Client: Which surface of the target does this binder cover? The target is an NADH-ubiquinone oxidoreductase sequence from Komagataella, and the binder is a 70-residue minibinder.

Target: MSSKFVFPKVVKELRFFLSQTGEASVPLRSFLTKTYPAIKKANPTLPILIREAYGIPPSVTARLEKGHEVKTNLEGFSADQIAKTLQSIA

Starting binder: METIRAKDIEELRKKLKKLVDEGFYSEDFERYFKDNKFYYRDMEPLSKDGKLAYVAYDYEEGEIVIYIID

The two are predicted to dock like this:
């Protein structure tokens, strides 16, 4: 549970985008509610942000060095697929 | 799900302090207040025993909102 999401130091920030009312974001909201404390504990100096907007599809963006960003669309992903997506960044 | 609304940044700060007094925690929260840096879009969520509180903007109502999910 505790070290599953240790990100490399080149990852400077994670941003989760979701809708609070949209059904497409339900798996991401559920995943974050259960898992965010463990992710933060494993990466205490990594900014992990939640950005909400009406109607926005779920996604995660990793900001890397030199302003490079990698965005992954999470629409249609289950909680397990979201976890695997984060592990592929790690 | 619970929502808490704030009409401006000063009201938001008061309501976030109430959540902290109730036991919500963020590693970054005290730094934002201490350093006079308060930009809620850069603020991490606060957590308390199976709940997350995060700040967003409600464009339909034109208000800042704190969503509390569990």
């Amino acid at each position: 549970m505790s070290s599953k999401f240790v990100f490399p130091k080149v990852v400077k920030e994670l941003r989760f985008f979701l809708s609070q009312t949209g059904e497409a974001s339900v798996p991401l909201r559920s995943f974050l509610t259960k898992t965010y404390p463990a992710i933060k504990k494993a990466n205490p100096t990594l900014p992990i942000l939640i950005r909400e907007a009406y109607g926005i599809p779920p996604s995660v963006t990793a900001r890397l060095e030199k302003g490079h960003e990698v965005k992954t669309n999470l629409e249609g992903f289950s909680a397990d697929q979201i976890a695997k997506t984060l592990q592929s960044i790690a | 799900m619970e929502t808490i609304r704030a009409k401006d940044i000063e009201e938001l700060r008061k309501k976030l302090k109430k959540l902290v007094d109730e036991g919500f925690y963020s590693e970054d929260f005290e730094r934002y207040f201490k350093d006079n840096k308060f930009y809620y879009r850069d603020m991490e969520p606060l957590s308390k025993d199976g709940k997350l509180a995060y700040v967003a903007y409600d464009y339909e109502e034109g208000e800042i909102v704190i969503y509390i999910i569990d």

Consultant: It covers a helical stretch bearing target L32, T33, Y36 and K40, a strand running from I48 to E52, and loop residues Q20 and P47. The binder's loop at positions 41 to 45 follows that strand. Binder L52 and I69 lie against the helix, while binder M1, Y54 and Y67 gather around target Q20. All structures and outcomes here are computed predictions, with no binding measurements behind them.

Client: Call the best design so far the incumbent, and take each mutant as built on it. Where does the binder's M43Y mutant land relative to the start?

Consultant: Above it, by prediction, so it becomes the incumbent. Methionine and tyrosine alike only graze target L49 from this loop position. Elsewhere, binder E27 gains contact with target P44, and binder Y54 with target L18, so the ring may help indirectly by adjusting how the binder sits.

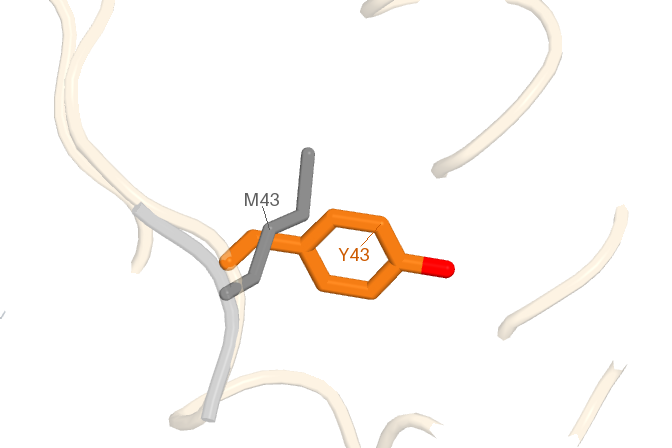
The binder's M43Y change, with the old side chain gray and the new one orange; target residues, blue in close-ups, are too distant to appear here. These views use one predicted model apiece and draw its polar contacts as dashes; the description keeps to bonds found in a majority of the models.

Client: Quick check on D42E with A56Y: gain, loss, or wash?

Consultant: A large predicted loss. In the incumbent, loop residue D42 forms a salt bridge with target R51, and A56 in strand 3 brushes target E52. The mutant cannot be placed reliably on the target, and this pair alone cannot tell us which change is responsible.

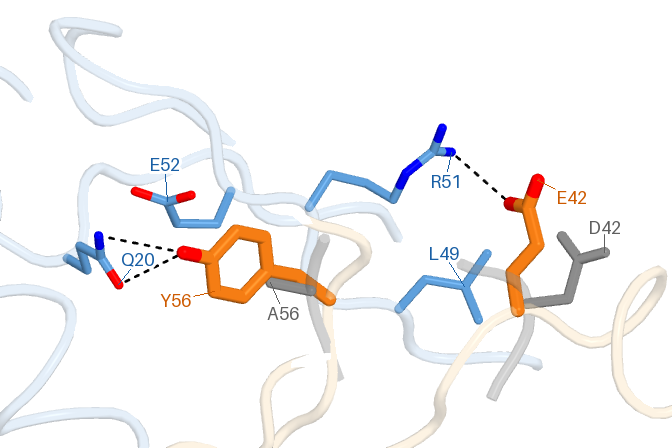
D42E and A56Y, with target Q20, L49, R51 and E52.

Client: Is D21E expected to enhance or reduce affinity?

Consultant: It is expected to enhance it, and it joins M43Y in the incumbent. Position 21 lies in the binder's first helix, where neither acid keeps up any contact with the target. Glutamate generally suits helices better than aspartate, which may matter, but the contacts do not explain the gain.

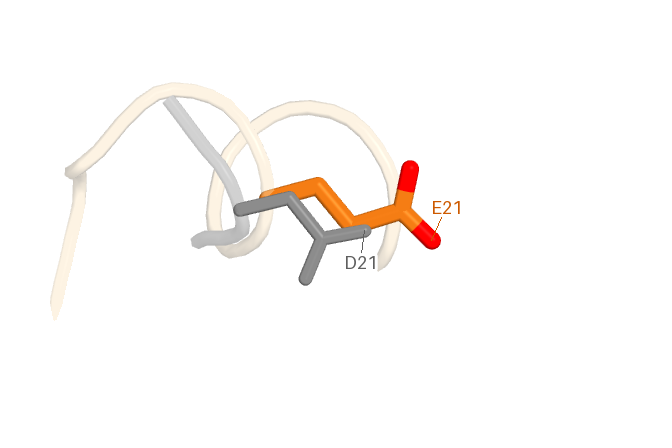
D21E, with no target residue near enough to draw.

Client: What does I69A do to target engagement?

Consultant: Much weaker engagement is predicted. In the incumbent, this strand 4 isoleucine lightly touches target Q20, R29 and T33; alanine just reaches T33. Binder Y67 gains contact with target E52, without rescuing the mutant. Isoleucine's bulk may support the interface edge or the strand itself.

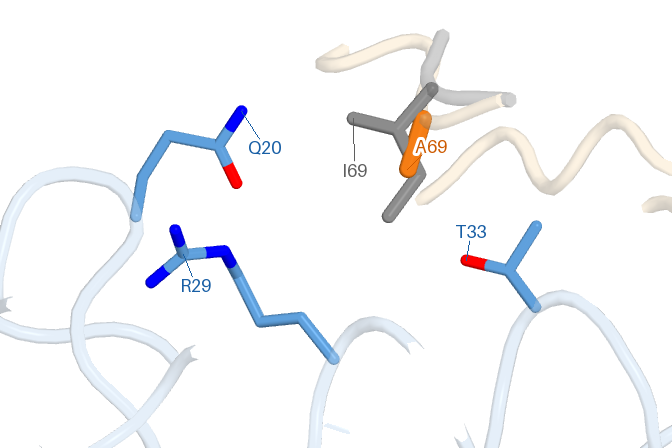
I69A, with target Q20, R29 and T33.

Client: Would you rate A56Y with E61K as positive, negative, or null for affinity?

Consultant: Strongly negative, by prediction. Binder A56 sits at the fringe of target E52, while binder E61, in a loop, has no lasting contact with the target. No dependable bound arrangement emerges. A56Y is common to both unfavorable pairs, which casts suspicion on it without isolating it.

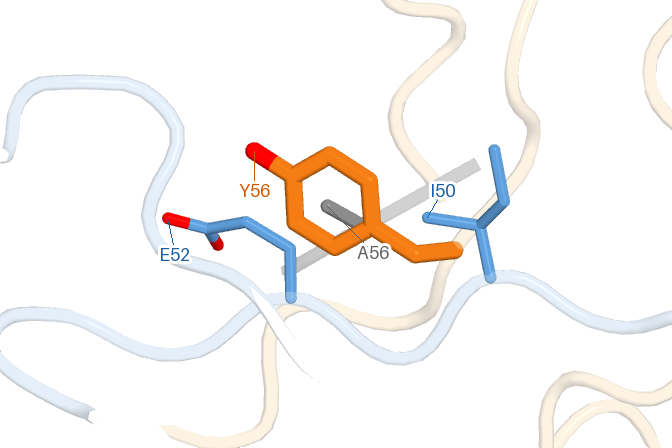
A56Y, with the mutant overlaid on the earlier design's pose beside target I50 and E52.

Client: Does D42E with V55L hurt or help binding?

Consultant: It is predicted to hurt badly. Binder D42's salt bridge to target R51 disappears, and the longer glutamate merely skims target L49, so keeping a charge need not keep its pairing. At binder position 55, in strand 3, valine and leucine both graze target I50. Binder P45 also loses its backbone hydrogen bond to target Y36. Either change could be responsible.

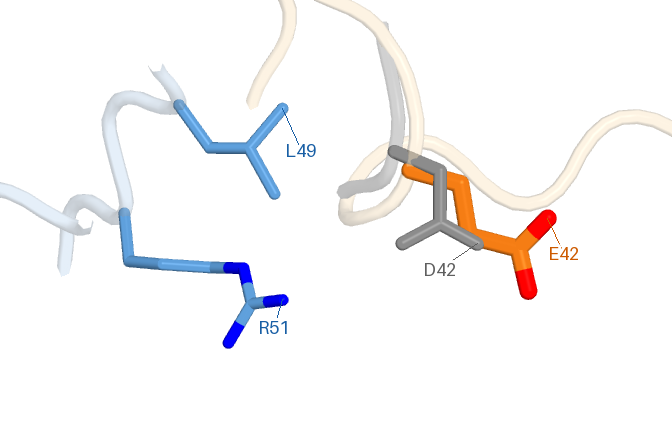
D42E, with target L49 and R51.

Client: Where does Y32D land relative to the incumbent?

Consultant: Below it, in the predictions. Neither residue at this position in the binder's second helix steadily touches the target, so the contacts offer no explanation. Replacing a large aromatic with a short acid might unsettle the binder's own fold.

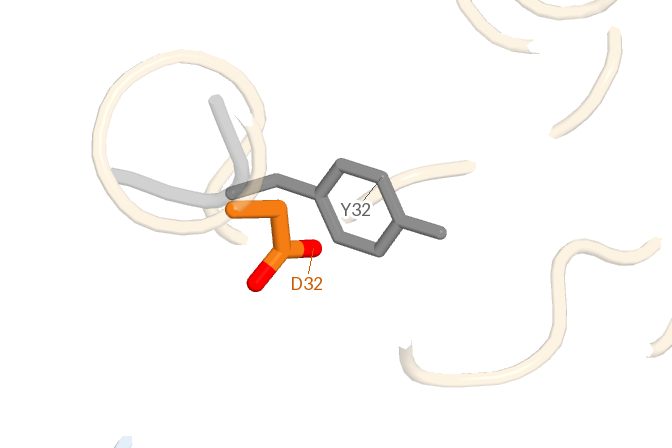
Y32D, with no target residue close enough to show.

Client: And A56Y alone: gain, loss, or wash?

Consultant: A large computed loss. Alanine brushes target E52, whereas tyrosine lies against target K40 and P44, with the binder repositioned. Binder R41 loses its packing and backbone hydrogen bond with target R51, and binder P45 its backbone hydrogen bond to target Y36. This change is enough to do the damage by itself, probably because the original arrangement has no room for the ring.

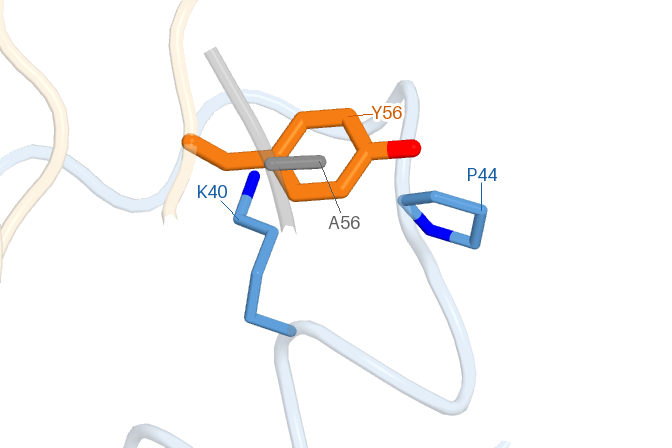
A56Y, with the old binder overlaid on the new pose beside target K40 and P44.

Client: Is R41F with Y54F expected to enhance or reduce affinity?

Consultant: It is expected to enhance it, and both changes enter the incumbent. Binder F41 keeps arginine's backbone hydrogen bond and packing with target R51, but no longer puts a positive charge beside another. In strand 3, binder F54 gives up tyrosine's hydrogen bond to target Q20 while still resting on L18, I50 and E52. Relief of repulsion is a plausible reason, though neither change can be credited separately.

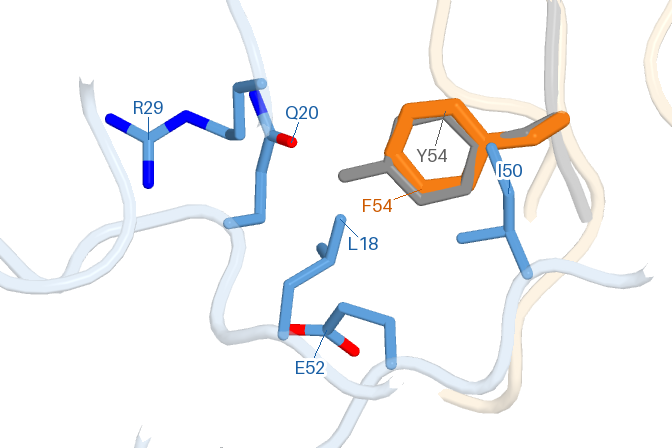
Y54F, with target L18, Q20, R29, I50 and E52.

Client: What is the consequence of M1N with Y67S for engagement?

Consultant: It is predicted to be far weaker. The binder's terminal M1 and strand 4 residue Y67 both press against target Q20. Asparagine hardly reaches it, and serine offers a hydrogen bond instead. Binder S26 and P45 also lose hydrogen bonds to target Y36, and binder E27 leaves target P44. Covering Q20 may matter more than hydrogen bonding to it.

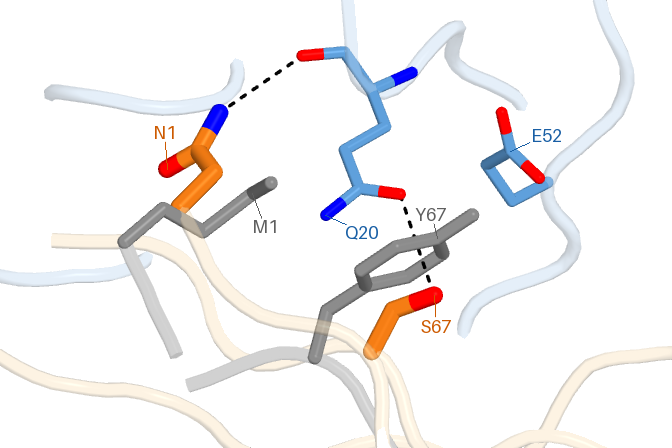
Y67S and M1N, with target Q20 and E52.

Client: Is D70L positive, negative, or null for affinity?

Consultant: Strongly negative, as modelled. The binder's last residue only skims target T33, whether aspartate or leucine. Binder S26 loses its hydrogen bond to target Y36, but the local contacts do not account for so large a drop.

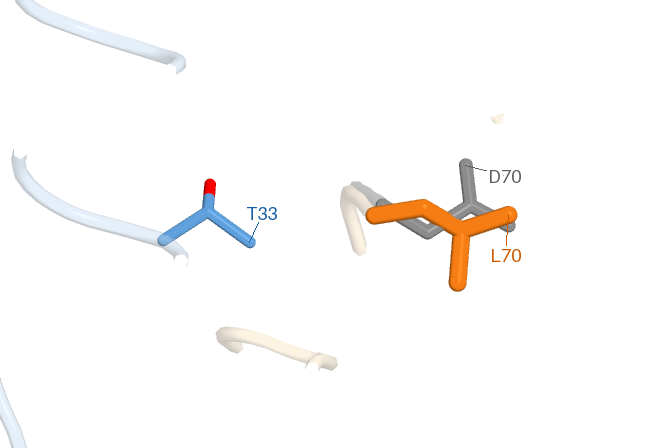
D70L, with target T33.

Client: Does Y43H hurt or help binding?

Consultant: It is expected to hurt greatly. Histidine grazes target L49 much as tyrosine does. Binder D42 regains a salt bridge with target R51, yet binder S26 and P45 lose their hydrogen bonds to target Y36, and binder S47 comes away from target P37. Since tyrosine outranks both methionine and histidine, its larger ring may help shape the loop.

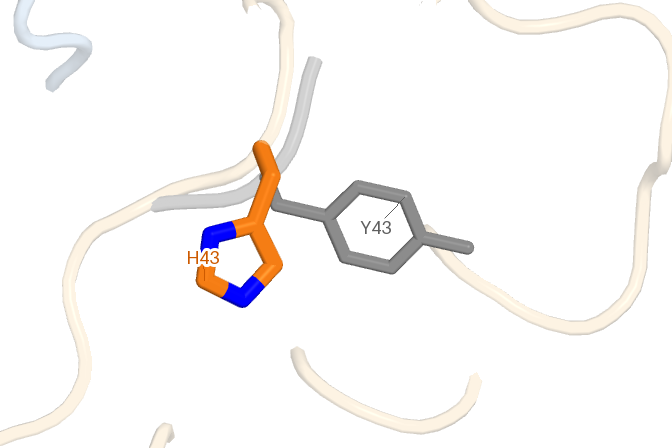
Y43H, with no target residue within drawing distance.

Client: Where does P45R with S47A land against the incumbent?

Consultant: Far below it, by prediction. Binder P45 nestles against target Y36 and I50 and hydrogen bonds to Y36 through its backbone; binder S47, in strand 2, meets target P37. The mutant has no trustworthy placement. Swapping a rigid proline for a long, charged residue may disrupt the loop, though S47A could contribute.

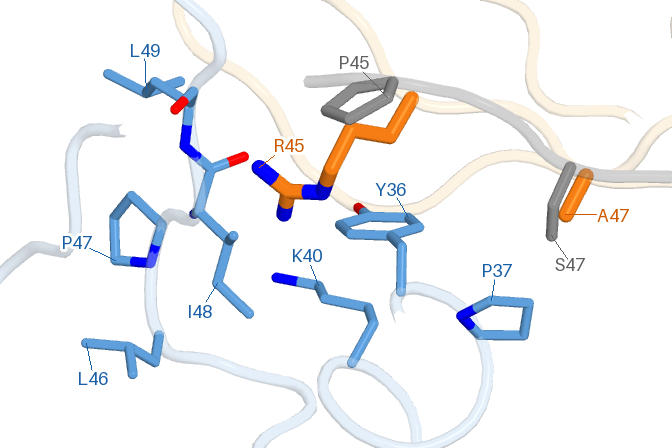
P45R and S47A, overlaid on the earlier design's pose near target Y36, P37, K40 and L46 through L49.

Client: F41V: gain, loss, or wash?

Consultant: A large predicted loss. Valine retains the backbone hydrogen bond to target R51 but loses the packing against it, and binder S26 and P45 lose their hydrogen bonds to target Y36. Arginine and phenylalanine both lie against R51, suggesting that valine is too short.

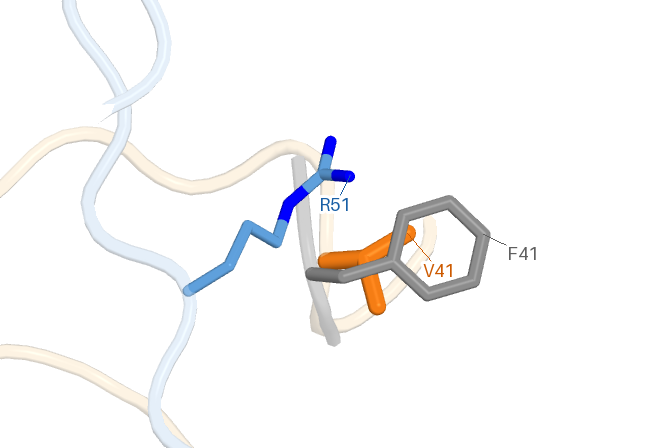
F41V, with target R51.

Client: Should L52F enhance or reduce affinity?

Consultant: It is expected to reduce it sharply. Binder L52, in strand 3, fits against L32, T33 and Y36 on the target helix. With phenylalanine, the binder's position is too uncertain to read contacts from. Both residues are hydrophobic, so size or shape is the likely problem.

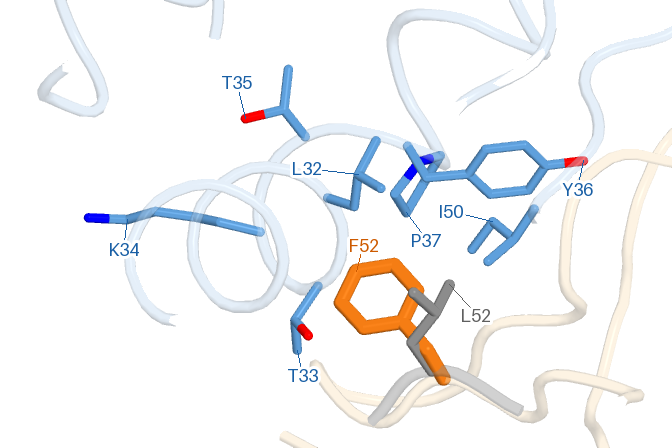
L52F, overlaid on the earlier design's pose beside target L32 through P37 and I50.

Client: What do you predict F54M does to engagement?

Consultant: Much weaker engagement is expected. Binder F54 covers target L18, I50 and E52, while the methionine mutant finds no convincing placement. Tyrosine and phenylalanine both fill this site, which suggests that a flat, rigid ring supplies something a flexible chain cannot.

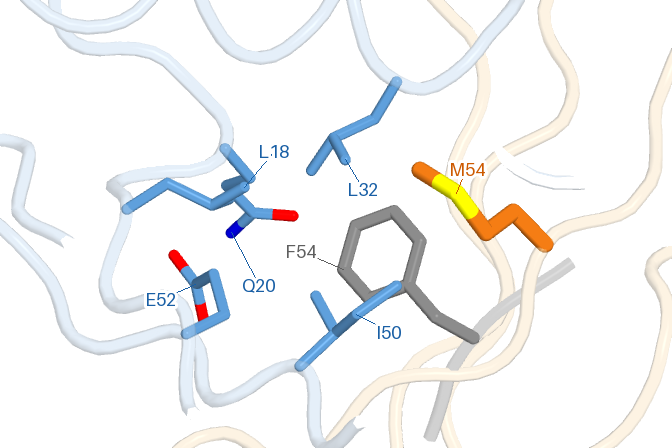
F54M, with target L18, Q20, L32, I50 and E52.

Client: How does E44N rate for affinity: positive, negative, or null?

Consultant: Strongly negative, in the predictions. Asparagine keeps this loop position's hydrogen bond to the backbone of target I48, but trades the salt bridge with target K40 for a hydrogen bond and loses contact with target P47. Binder D42, S47 and Y67 gain contacts, while binder S26, E27 and P45 lose some. Glutamate's charge and reach probably suit the lysine better.

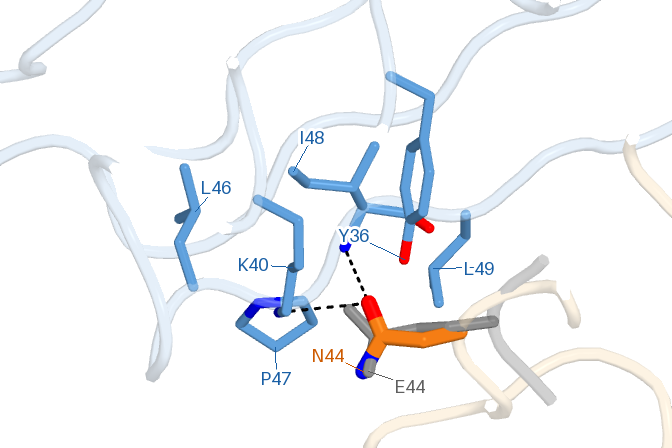
E44N, with target Y36, K40 and L46 through L49.

Client: Which design is best overall?

Consultant: The incumbent carrying D21E, R41F, M43Y and Y54F. It is predicted to be far better than the start, and its interface is modelled with confidence.

Final binder: METIRAKDIEELRKKLKKLVEEGFYSEDFERYFKDNKFYYFDYEPLSKDGKLAFVAYDYEEGEIVIYIID

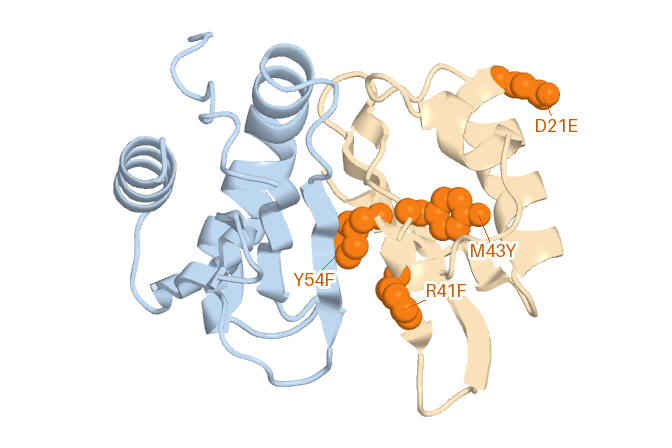
The whole final complex, with the target pale blue, the binder pale orange and side chains that differ from the start as orange spheres.

Client: So what does this target want from a binder?

Consultant: The predictions favor a loop fitted closely to the target strand. Binder F41 lays an uncharged ring against target R51, binder E44 offers an acid to target K40, and binder P45 sits on target Y36 and I50. Beside that loop, they favor leucine at binder 52 against the helix, an aromatic at binder 54 over target L18 and I50, and substantial side chains at binder 1, 67 and 69 near target Q20 and R29. Binder E21, Y32, Y43 and D70 are preferred despite little or no direct contact.

They argue against tyrosine's bulk at binder 56, a ring at 52, shorter side chains at 41 or 69, and a neutral amide at 44. Watch target Y36 too: many of the poorer mutants lose hydrogen bonds to it even when the change lies elsewhere.